The target is the DmlR_5 protein from Alphaproteobacteria.

Target sequence: MLLHGILLCRRRTNRPGLDIELLRSFSTIAQRGSFAAVAREEGVDPSSVSRRIGALEAEVGVRLFDRTTRRLNLTEAGRLYLERVRTALDALDEAADAARDAISDPSGLLRVTTSVAFGERWLMPRITSFREAHPRVEIGMRLTDAVVDIAAEGIDVALRLGREVEGAFVAARLFDVRYRAVASPGYLDRAGRPDRPADLARHDGILFALPRFGSAWRFRGGPEGPVEEVRPRPALAISNALAIRRAALDGLGVALLADWTIRSDLASGDLVDLFPALEGSATDFDAAAWVVYQSRSYVPARLRAFVDHLRAHR

Starting minibinder sequence: MREYVERFPSVKRISDDGERLTVLFAPGPDERDVFEVKREAERQGYELLLQLEEDNGETKLMLRRRAR

A model of the two together, with the target as the first chain:
């Protein structure tokens, strides 16, 4: 209900329709589920955020949030409204991007996320040439091993490692990830070099501490070849590939690492590829690197340029 | 859904088994056409499982009929 006595809209009829900033605030608050969380992010008082939403509710004429529970929840009207608001905001952003792209080279802020190791070892070497080709594109990078909701975090593009990508996203495979069993020369001097994967059962394993990364390592000579499976002794379990690399370099055991992580260490001899004729996996040899972004009616030139650049330099 | 999608000259193949719908676009499709197909599929009760951009430039939409 828009009317609350002195709140009648008849008093101020010269205002524009819905305020875009109010709509963006509504979308953000709905995603965070808390006025307090948004207030902290903006550096303002929570009552200020609550008043903004009250103003939007008055303008639209319906309650959008249910404040009767401990958590802030959307009403049914709020869920329906949010869906439409997000579509409209995306359309406005796409229109602005299209207009700018029509008269200038790719420009603006592109927000990228990836795992820490992939960002440091694979992505950063490609940023230099991208910036040379597209100097007006600003790159904001979030390197994290945590799960990121790219829509909620305002991320334009994610680089993901895994066997599959699902959801209302656009995805392109960059390359298949190949894993190598590696150890430092110092470790091998002390423990002996395994001749075949089965020998790893007598070696200390530096394992990847993630749910989908099991303790069994698998090896094959090719896609059609027989698969050999082995479990190294669990000596360390680490959730970060760069730290696993460090542990292997320090002689703490054998590691299974992606080739893009350790390419320079193999070239220098600081790590030794234990089975050069084989490929390894902690899964079913189905890991890939993917570039992923949200579906759009217009893909900004900065986003297309970035994706194309990565696909050309994989 | 087939009749709608066939309006787009860039559509190369449509596969619909009643649960899954796959639409394949020939290389270099207009991104707006791809978006419009997705939007109509959502209106007709499909959810997008993935949009895959292939190395040969083709785009594949994989959709599933939503449970009621």
């Amino acid at each position: 209900m828009l009317l609350h006595g002195i709140l009648l809209c008849r008093r101020r009829t010269n205002r524009p329709g819905l305020d875009i900033e109010l709509l963006r605030s509504f979308s953000t608050i709905a995603q965070r589920g808390s006025f307090a969380a948004v207030a902290r992010e903006e550096g303002v008082d929570p009552s200020s955020v609550s008043r903004r939403i009250g103003a939007l509710e008055a303008e639209v004429g319906v309650r959008l949030f249910d404040r009767t529970t401990r958590r802030l929840n959307l009403t049914e009207a709020g869920r329906l409204y949010l869906e439409r608001v997000r579509t409209a905001l995306d359309a406005l952003d796409e229109a602005a991007d299209a207009a700018r792209d029509a008269i200038s080279d790719p420009s603006g802020l592109l927000r990228v996320t990836t795992s820490v190791a992939f960002g440091e070892r694979w992505l950063m070497p490609r940023i230099t040439s991208f910036r040379e080709a597209h100097p007006r594109v600003e790159i904001g990078m979030r390197l994290t091993d945590a799960v990121v909701d790219i829509a909620a975090e305002g991320i334009d593009v994610a680089l993901r490692l895994g066997r599959e990508v699902e959801g209302a996203f656009v995805a392109a495979r960059l390359f298949d990830v190949r894993y190598r069993a590696v150890a430092s020369p110092g470790y091998l001097d002390r423990a002996g070099r395994p001749d075949r994967p089965a020998d790893l059962a007598r070696h200390d394993g530096i394992l990847f501490a993630l749910p989908r990364f099991g303790s069994a390592w698998r090896f094959r000579g090719g896609p059609e070849g027989p698969v050999e499976e082995v479990r190294p002794r669990p000596a360390l379990a680490i959730s970060n590939a760069l730290a696993i690399r460090r542990a292997a370099l320090d002689g703490l055991g054998v590691a299974l690492l992606a080739d893009w992580t350790i390419r320079s260490d193999l070239a220098s001899g600081d790590l030794v590829d234990l089975f050069p004729a084989l490929e390894g996996s902690a899964t079913d040899f189905d890991a890939a690197a993917w570039v992923v972004y949200q579906s759009r009616s217009y893909v900004p030139a900065r986003l297309r340029a970035f994706v194309d650049h990565l696909r050309a330099h994989r | 859904m087939r009749e709608y999608v066939e309006r787009f000259p860039s559509v190369k193949r449509i596969s619909d088994d009643g649960e899954r719908l796959t639409v394949l676009f020939a290389p270099g499709p207009d991104e707006r056409d791809v978006f419009e197909v997705k939007r109509e599929a959502e209106r007709q009760g499909y959810e997008l499982l993935l949009q895959l951009e292939e190395d040969n430039g083709e785009t594949k939409l994989m959709l599933r009929r939503r449970a009621r």

All structures and outcomes here are computed predictions, not experimental measurements.

## Step 1: L52V and D55E

The binder's Leu52, on strand 3, rests against target Trp290, while its loop residue Asp55 forms salt bridges with target Arg311 and Arg314. When L52V and D55E are introduced, predicted binding weakens. The variant cannot be placed reliably on the target, so contacts offer no explanation. The starting design remains the baseline.

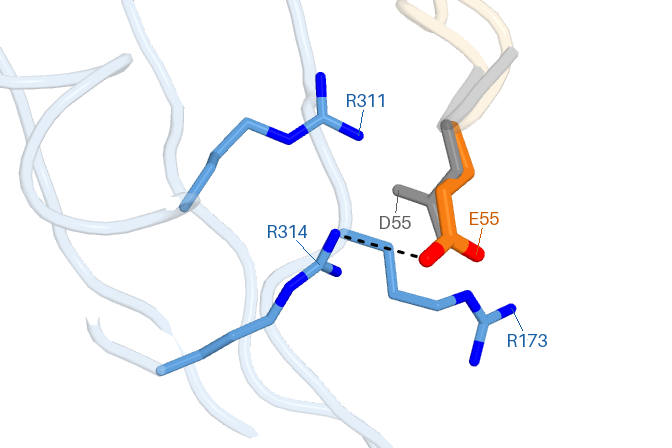
D55E beside target Arg173, Arg311 and Arg314, with the old side chain gray, the new one orange and target residues blue. These views use one predicted model apiece and draw its polar contacts as dashes; the description keeps to bonds found in a majority of the models.

## Step 2: R32A

Arg32, on the binder's helix 2, only grazes target Ser297. With R32A, the computed interaction is about the same. Alanine grazes the same serine, suggesting that the long side chain contributes little. The mutation is not kept.

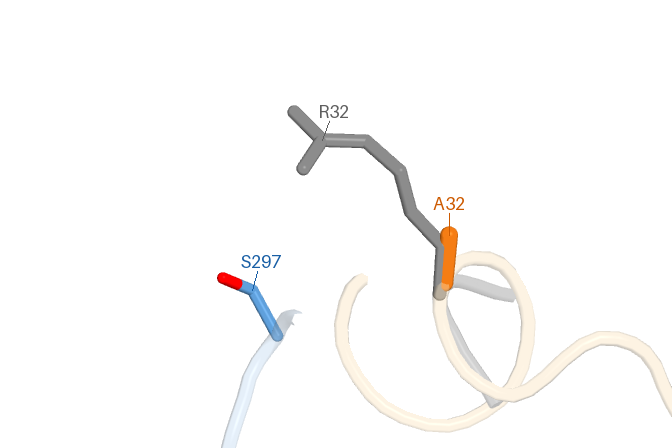
R32A beside target Ser297.

## Step 3: E31D and E53L

Binder Glu31 touches target Val299 and pairs with Arg304. Binder Glu53 contacts target Val170, hydrogen-bonds to Tyr293, forms salt bridges with Arg304 and Arg311, and bonds backbone to backbone with Ala171. Should E31D and E53L be made, recognition is expected to continue essentially unaltered.

Asp31 makes only glancing contacts, while Leu53 keeps the backbone bond and meets target Ala172 and Arg311. New packing may offset the lost charge pairs. The baseline stands.

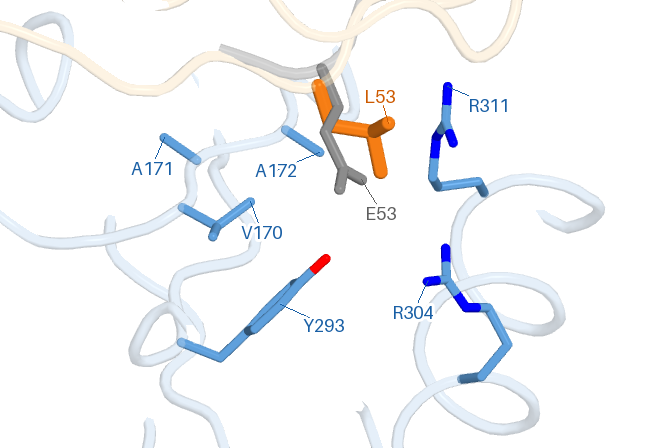
E53L among target Val170, Ala171, Ala172, Tyr293, Arg304 and Arg311.

## Step 4: F35Y and E53L

E53L again removes the glutamate's salt bridges, now alongside F35Y, where the binder's phenylalanine lies against target Arg296 and Ser297. The pair is predicted to benefit binding and becomes the baseline.

Tyr35 keeps those neighbours, and Leu53 lies along target Val170, Ala171 and Ala172, a nonpolar stretch that plausibly suits leucine. The difference from step 3 could reflect the tyrosine, the retained Glu31, or both.

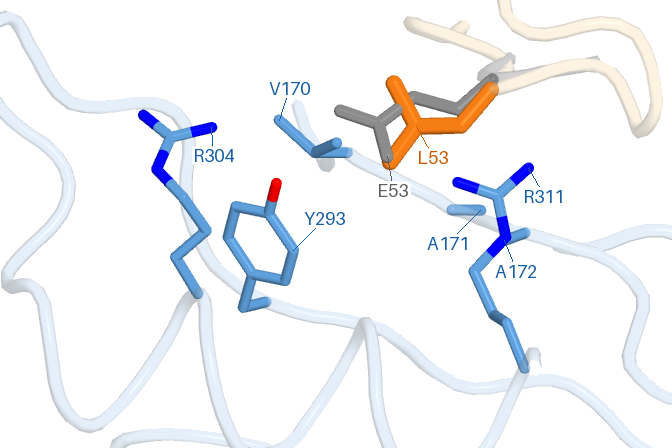
E53L with target Val170, Ala171, Ala172, Tyr293, Arg304 and Arg311.

## Step 5: L50I and E54L

On binder strand 3, Leu50 nestles against target Val165, Phe169 and Ala171, and Glu54 hydrogen-bonds through its backbone to target Arg311. The L50I, E54L variant is modelled to bind worse and is dropped.

Those contacts survive, and Ile50 adds target Glu166, so they do not explain the loss. Isoleucine's branching or the removal of a negative charge near target arginines might matter.

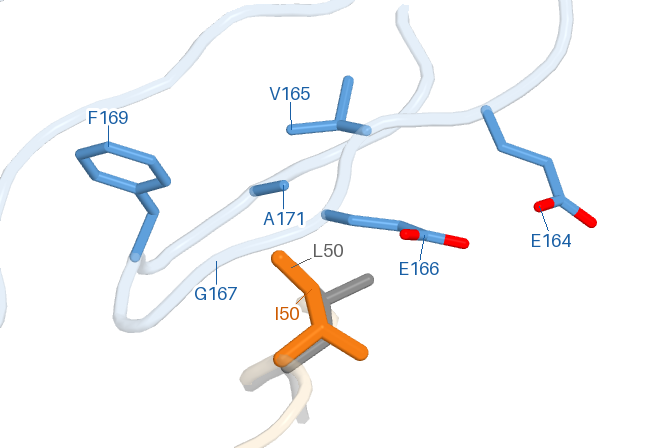
L50I among target Glu164, Val165, Glu166, Gly167, Phe169 and Ala171.

## Step 6: E31P and L50F

E31P replaces the binder's partner for target Arg304, and L50F enlarges the leucine that sits against target Val165, Phe169 and Ala171. The computed verdict is greatly reduced binding, and neither is kept.

Pro31 still touches target Val299 but cannot form a salt bridge. Phe50 only brushes the target, binder Gln51 loses its backbone bond to target Phe169, and binder Lys38 its hydrogen bond to target Ser295. The ring may unsettle strand pairing, though proline could also contribute.

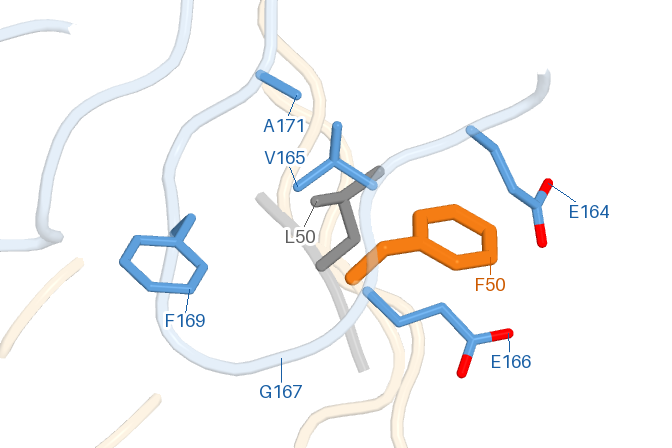
L50F among target Glu164, Val165, Glu166, Gly167, Phe169 and Ala171.

## Step 7: Y35I

Binder Tyr35 leans on target Arg296 and Ser297. When Y35I is introduced, predicted binding improves, giving a new baseline. Ile35 retains only the Ser297 contact, and binder Glu31 comes away from target Val299, so the contacts do not account for the gain.

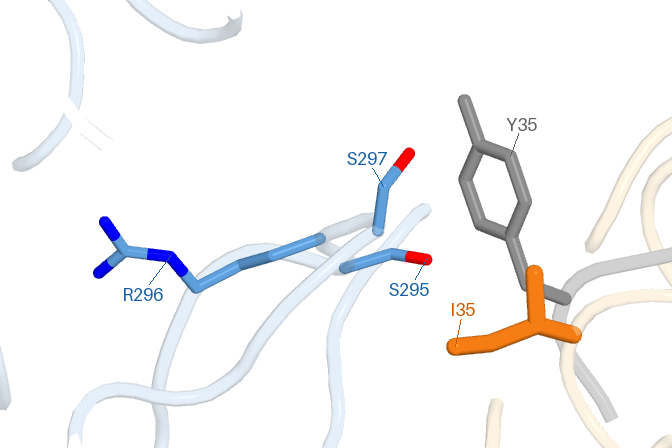
Y35I beside target Ser295, Arg296 and Ser297.

## Step 8: L50M

Binder Leu50 now sits against target Val165 and Phe169. For L50M, the predicted consequence is a large loss of binding, so leucine stays.

Met50 contacts target Glu164 instead. Binder Gln51 loses its backbone bond to target Phe169, and binder Leu53 leaves target Val170. The longer side chain apparently settles elsewhere and disturbs the strand.

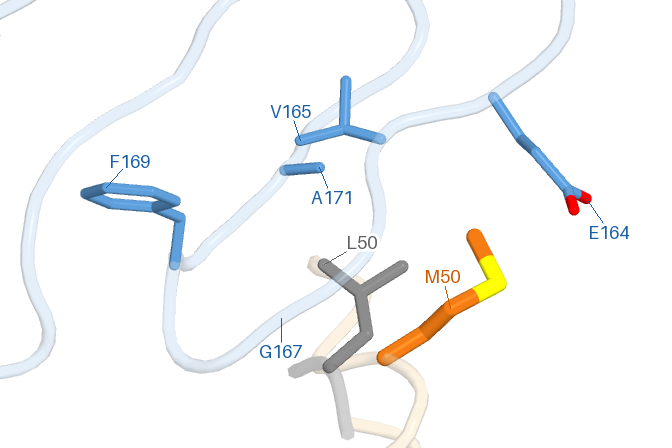
L50M among target Glu164, Val165, Gly167, Phe169 and Ala171.

## Step 9: L50F

L50F now comes alone, replacing the leucine beside target Val165 and Phe169. With this change, recognition is expected to deteriorate sharply, and the baseline holds.

Phe50 lies against target Glu164, Val165 and Glu166. The strand contacts lost in step 8 go again, as does that of binder Leu52 with target Trp290. The ring is damaging even without Pro31, probably because it fits poorly beside the paired strands.

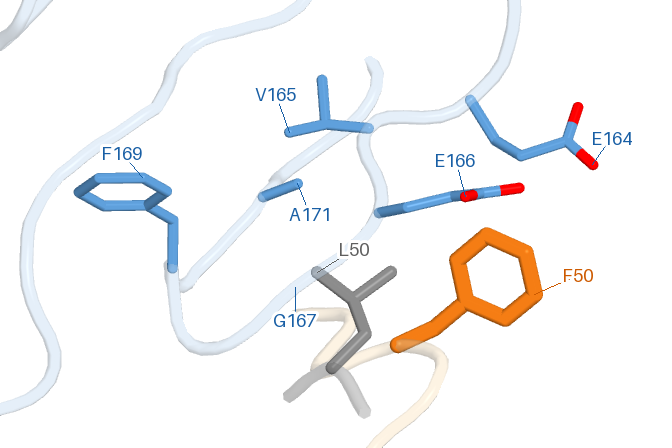
L50F with target Glu164, Val165, Glu166, Gly167, Phe169 and Ala171.

## Step 10: L50Q and E54Y

L50Q puts an amide where the binder meets target Val165 and Phe169, and E54Y changes the residue whose backbone bonds to target Arg311. Together they are predicted to be highly detrimental to binding and are discarded. No dependable bound arrangement emerges, so lost nonpolar packing at position 50 is only a guess at the cause.

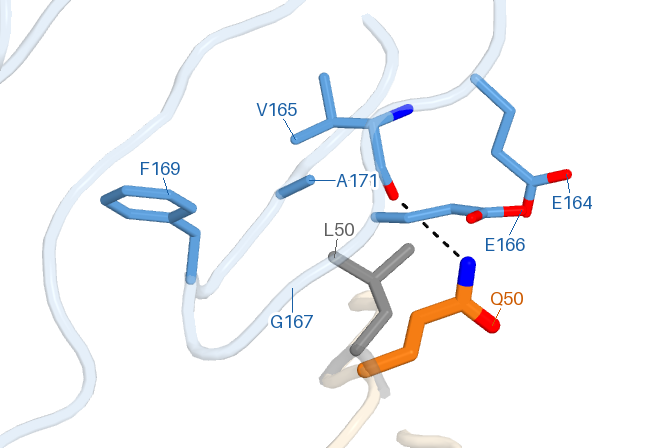
L50Q among target Glu164, Val165, Glu166, Gly167, Phe169 and Ala171.

## Step 11: L53F

Binder Leu53 fits against target Val170 and Ala172, its backbone bonded to Ala171. The L53F variant is modelled to bind far worse, and leucine is retained. Its position on the target is uncertain, but the ring may be too bulky to let the backbones meet.

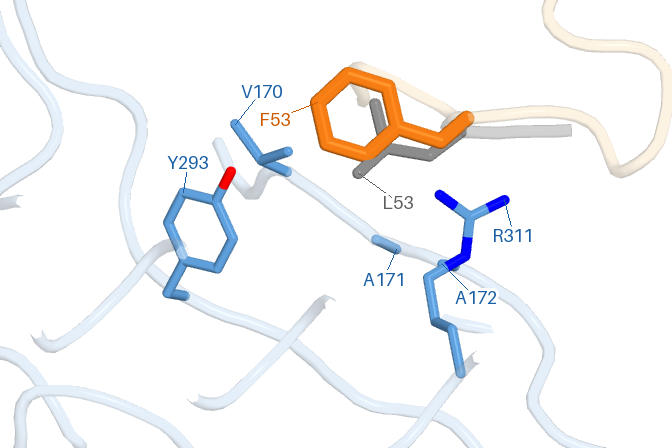
L53F among target Val170, Ala171, Ala172, Tyr293 and Arg311.

## Step 12: L48F and L50K

Binder Leu48 touches target Ala168, and binder Leu50 touches target Val165 and Phe169. The computed verdict on L48F with L50K is improved binding, and both enter the baseline.

Phe48 spans target Ala168, Phe169 and Ser295, while Lys50 hydrogen-bonds to the backbone of target Val165. Broader packing and this polar anchor seem to outweigh the loss of binder Leu49's backbone bond to target Gly167 and binder Leu52's contact with target Trp290. This step cannot divide the credit between the mutations.

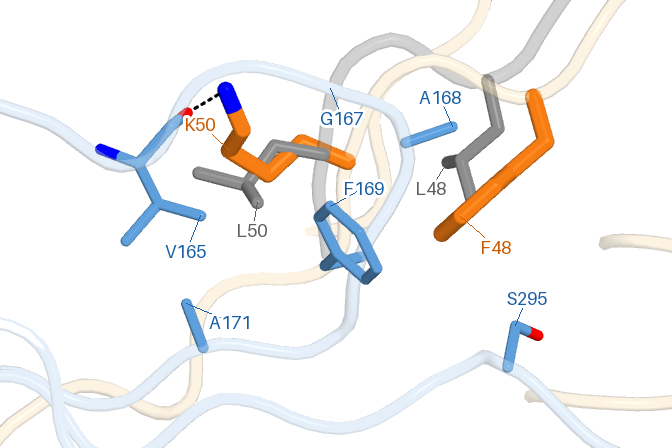
L50K and L48F among target Val165, Gly167, Ala168, Phe169, Ala171 and Ser295.

## Step 13: K38L and L49W

In this baseline, binder Lys38 scarcely reaches target Ser295, and binder Leu49 skims target Gly167, Ala168 and Phe169. When K38L and L49W are introduced, predicted binding weakens, and both are dropped. The replacements remain just as peripheral, leaving the loss unexplained by contacts.

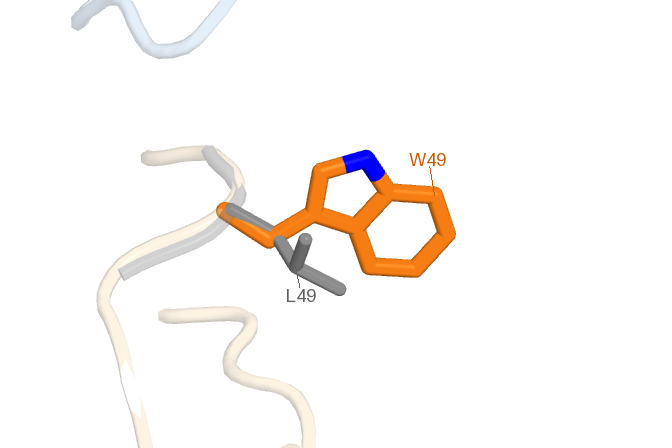
L49W, with no target residue close enough to be drawn.

## Step 14: K38L and D55Y

K38L, at the fringe of target Ser295, now accompanies D55Y, which replaces the aspartate paired with target Arg314. The modelled result is a large loss of binding, so the baseline is unchanged.

Leu38 remains marginal. Tyr55 lies against target Arg173 and Arg314, with a backbone hydrogen bond to the latter, while binder Leu53 leaves target Val170 and gains a backbone bond to Arg173. These contacts may be poor compensation for the salt bridge, although D55Y is not tested alone.

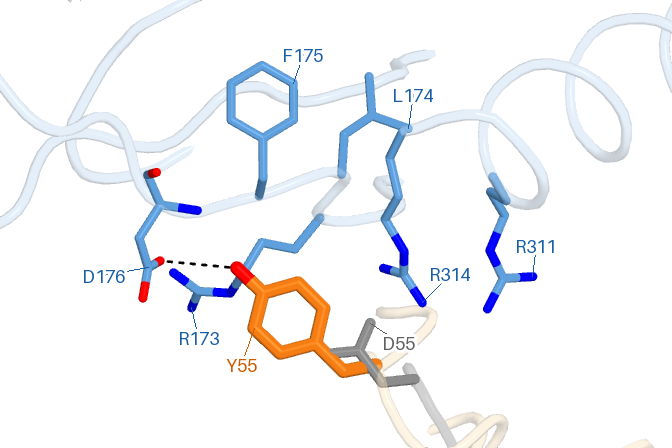
D55Y among target Arg173, Leu174, Phe175, Asp176, Arg311 and Arg314.

## Step 15: I35Y

Binder Ile35 rests on target Ser297. Should I35Y restore the tyrosine, recognition is expected to improve, and this becomes the baseline.

Tyr35 now covers target Ser295, Arg296 and Ser297, and binder Lys38 also settles against Ser295. The preference is opposite to that in step 7. Only Phe48 and Lys50 have arrived since, so they presumably change how helix 2 meets this target loop.

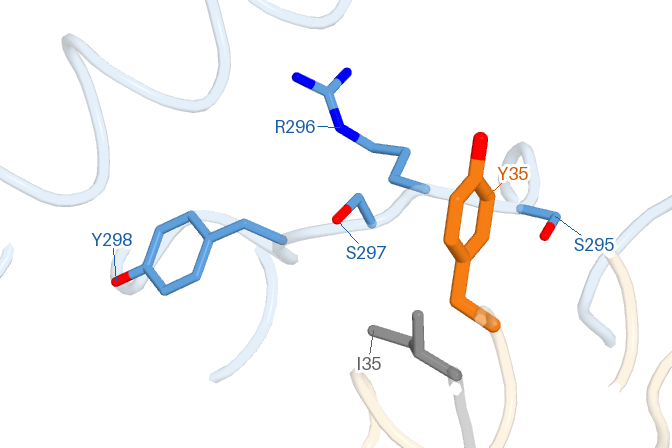
I35Y beside target Ser295, Arg296, Ser297 and Tyr298.

## Step 16: F48L

Binder Phe48 bridges target Ala168, Phe169 and Ser295. Applied to this binder, F48L is predicted to be very harmful to binding and is not kept.

Leu48 reaches only target Gly167 and Ala168. Binder Leu49 regains its backbone bond to target Gly167, but binder Tyr35 loses target Ser295, and binder Lys50 abandons target Val165 for a salt bridge with Glu164. The ring thus appears to support its neighbours' contacts as well as making its own.

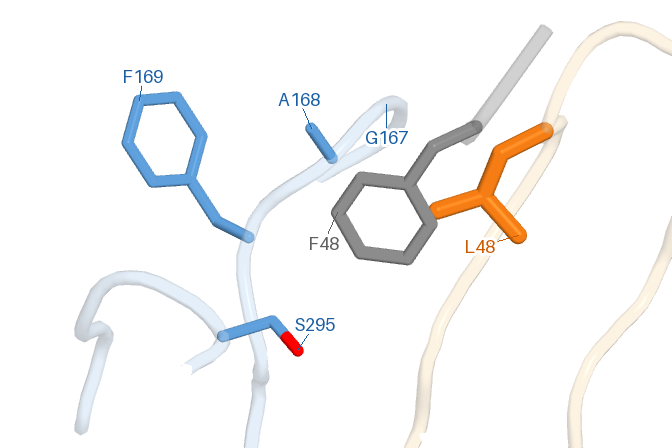
F48L beside target Gly167, Ala168, Phe169 and Ser295.

## The final design and what the target wants

The best design comes from step 15, carries F35Y, L48F, L50K and E53L, and is predicted to bind far better than the start, with a confidently modelled interface.

Final sequence: MREYVERFPSVKRISDDGERLTVLFAPGPDERDVYEVKREAERQGYEFLKQLLEDNGETKLMLRRRAR

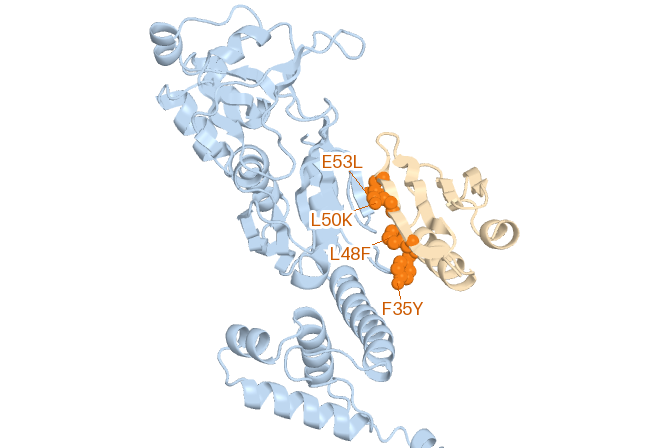
The final complex, with the target pale blue, the binder pale orange and side chains that differ from the start as orange spheres.

The predictions favor a binder strand paired with the target's backbone, through binder Gln51 and Leu53 to target Phe169 and Ala171. Along that strand they favor leucine at 53, against target Val170, Ala172 and Tyr293, and phenylalanine at 48, linking target Phe169 and Ser295. Position 50 does best engaging target Val165 without upsetting the pairing, either as leucine or, alongside Phe48, as a lysine that hydrogen-bonds to the target's backbone.

On helix 2, tyrosine at 35 is preferred to isoleucine once Phe48 and Lys50 are present, with Lys38 hydrogen-bonding to target Ser295. The favored design also keeps acidic Glu31 and Asp55 opposite target Arg304 and Arg314, and Glu54's backbone bond to target Arg311.

The predictions argue against phenylalanine at binder position 50 or 53, methionine at 50, and leucine at 48 beside Lys50. Hydrophobic replacements at 38, 49, 54 and 55, proline at 31, isoleucine or glutamine at 50, and L52V with D55E also fare poorly, though that evidence comes only from paired mutations.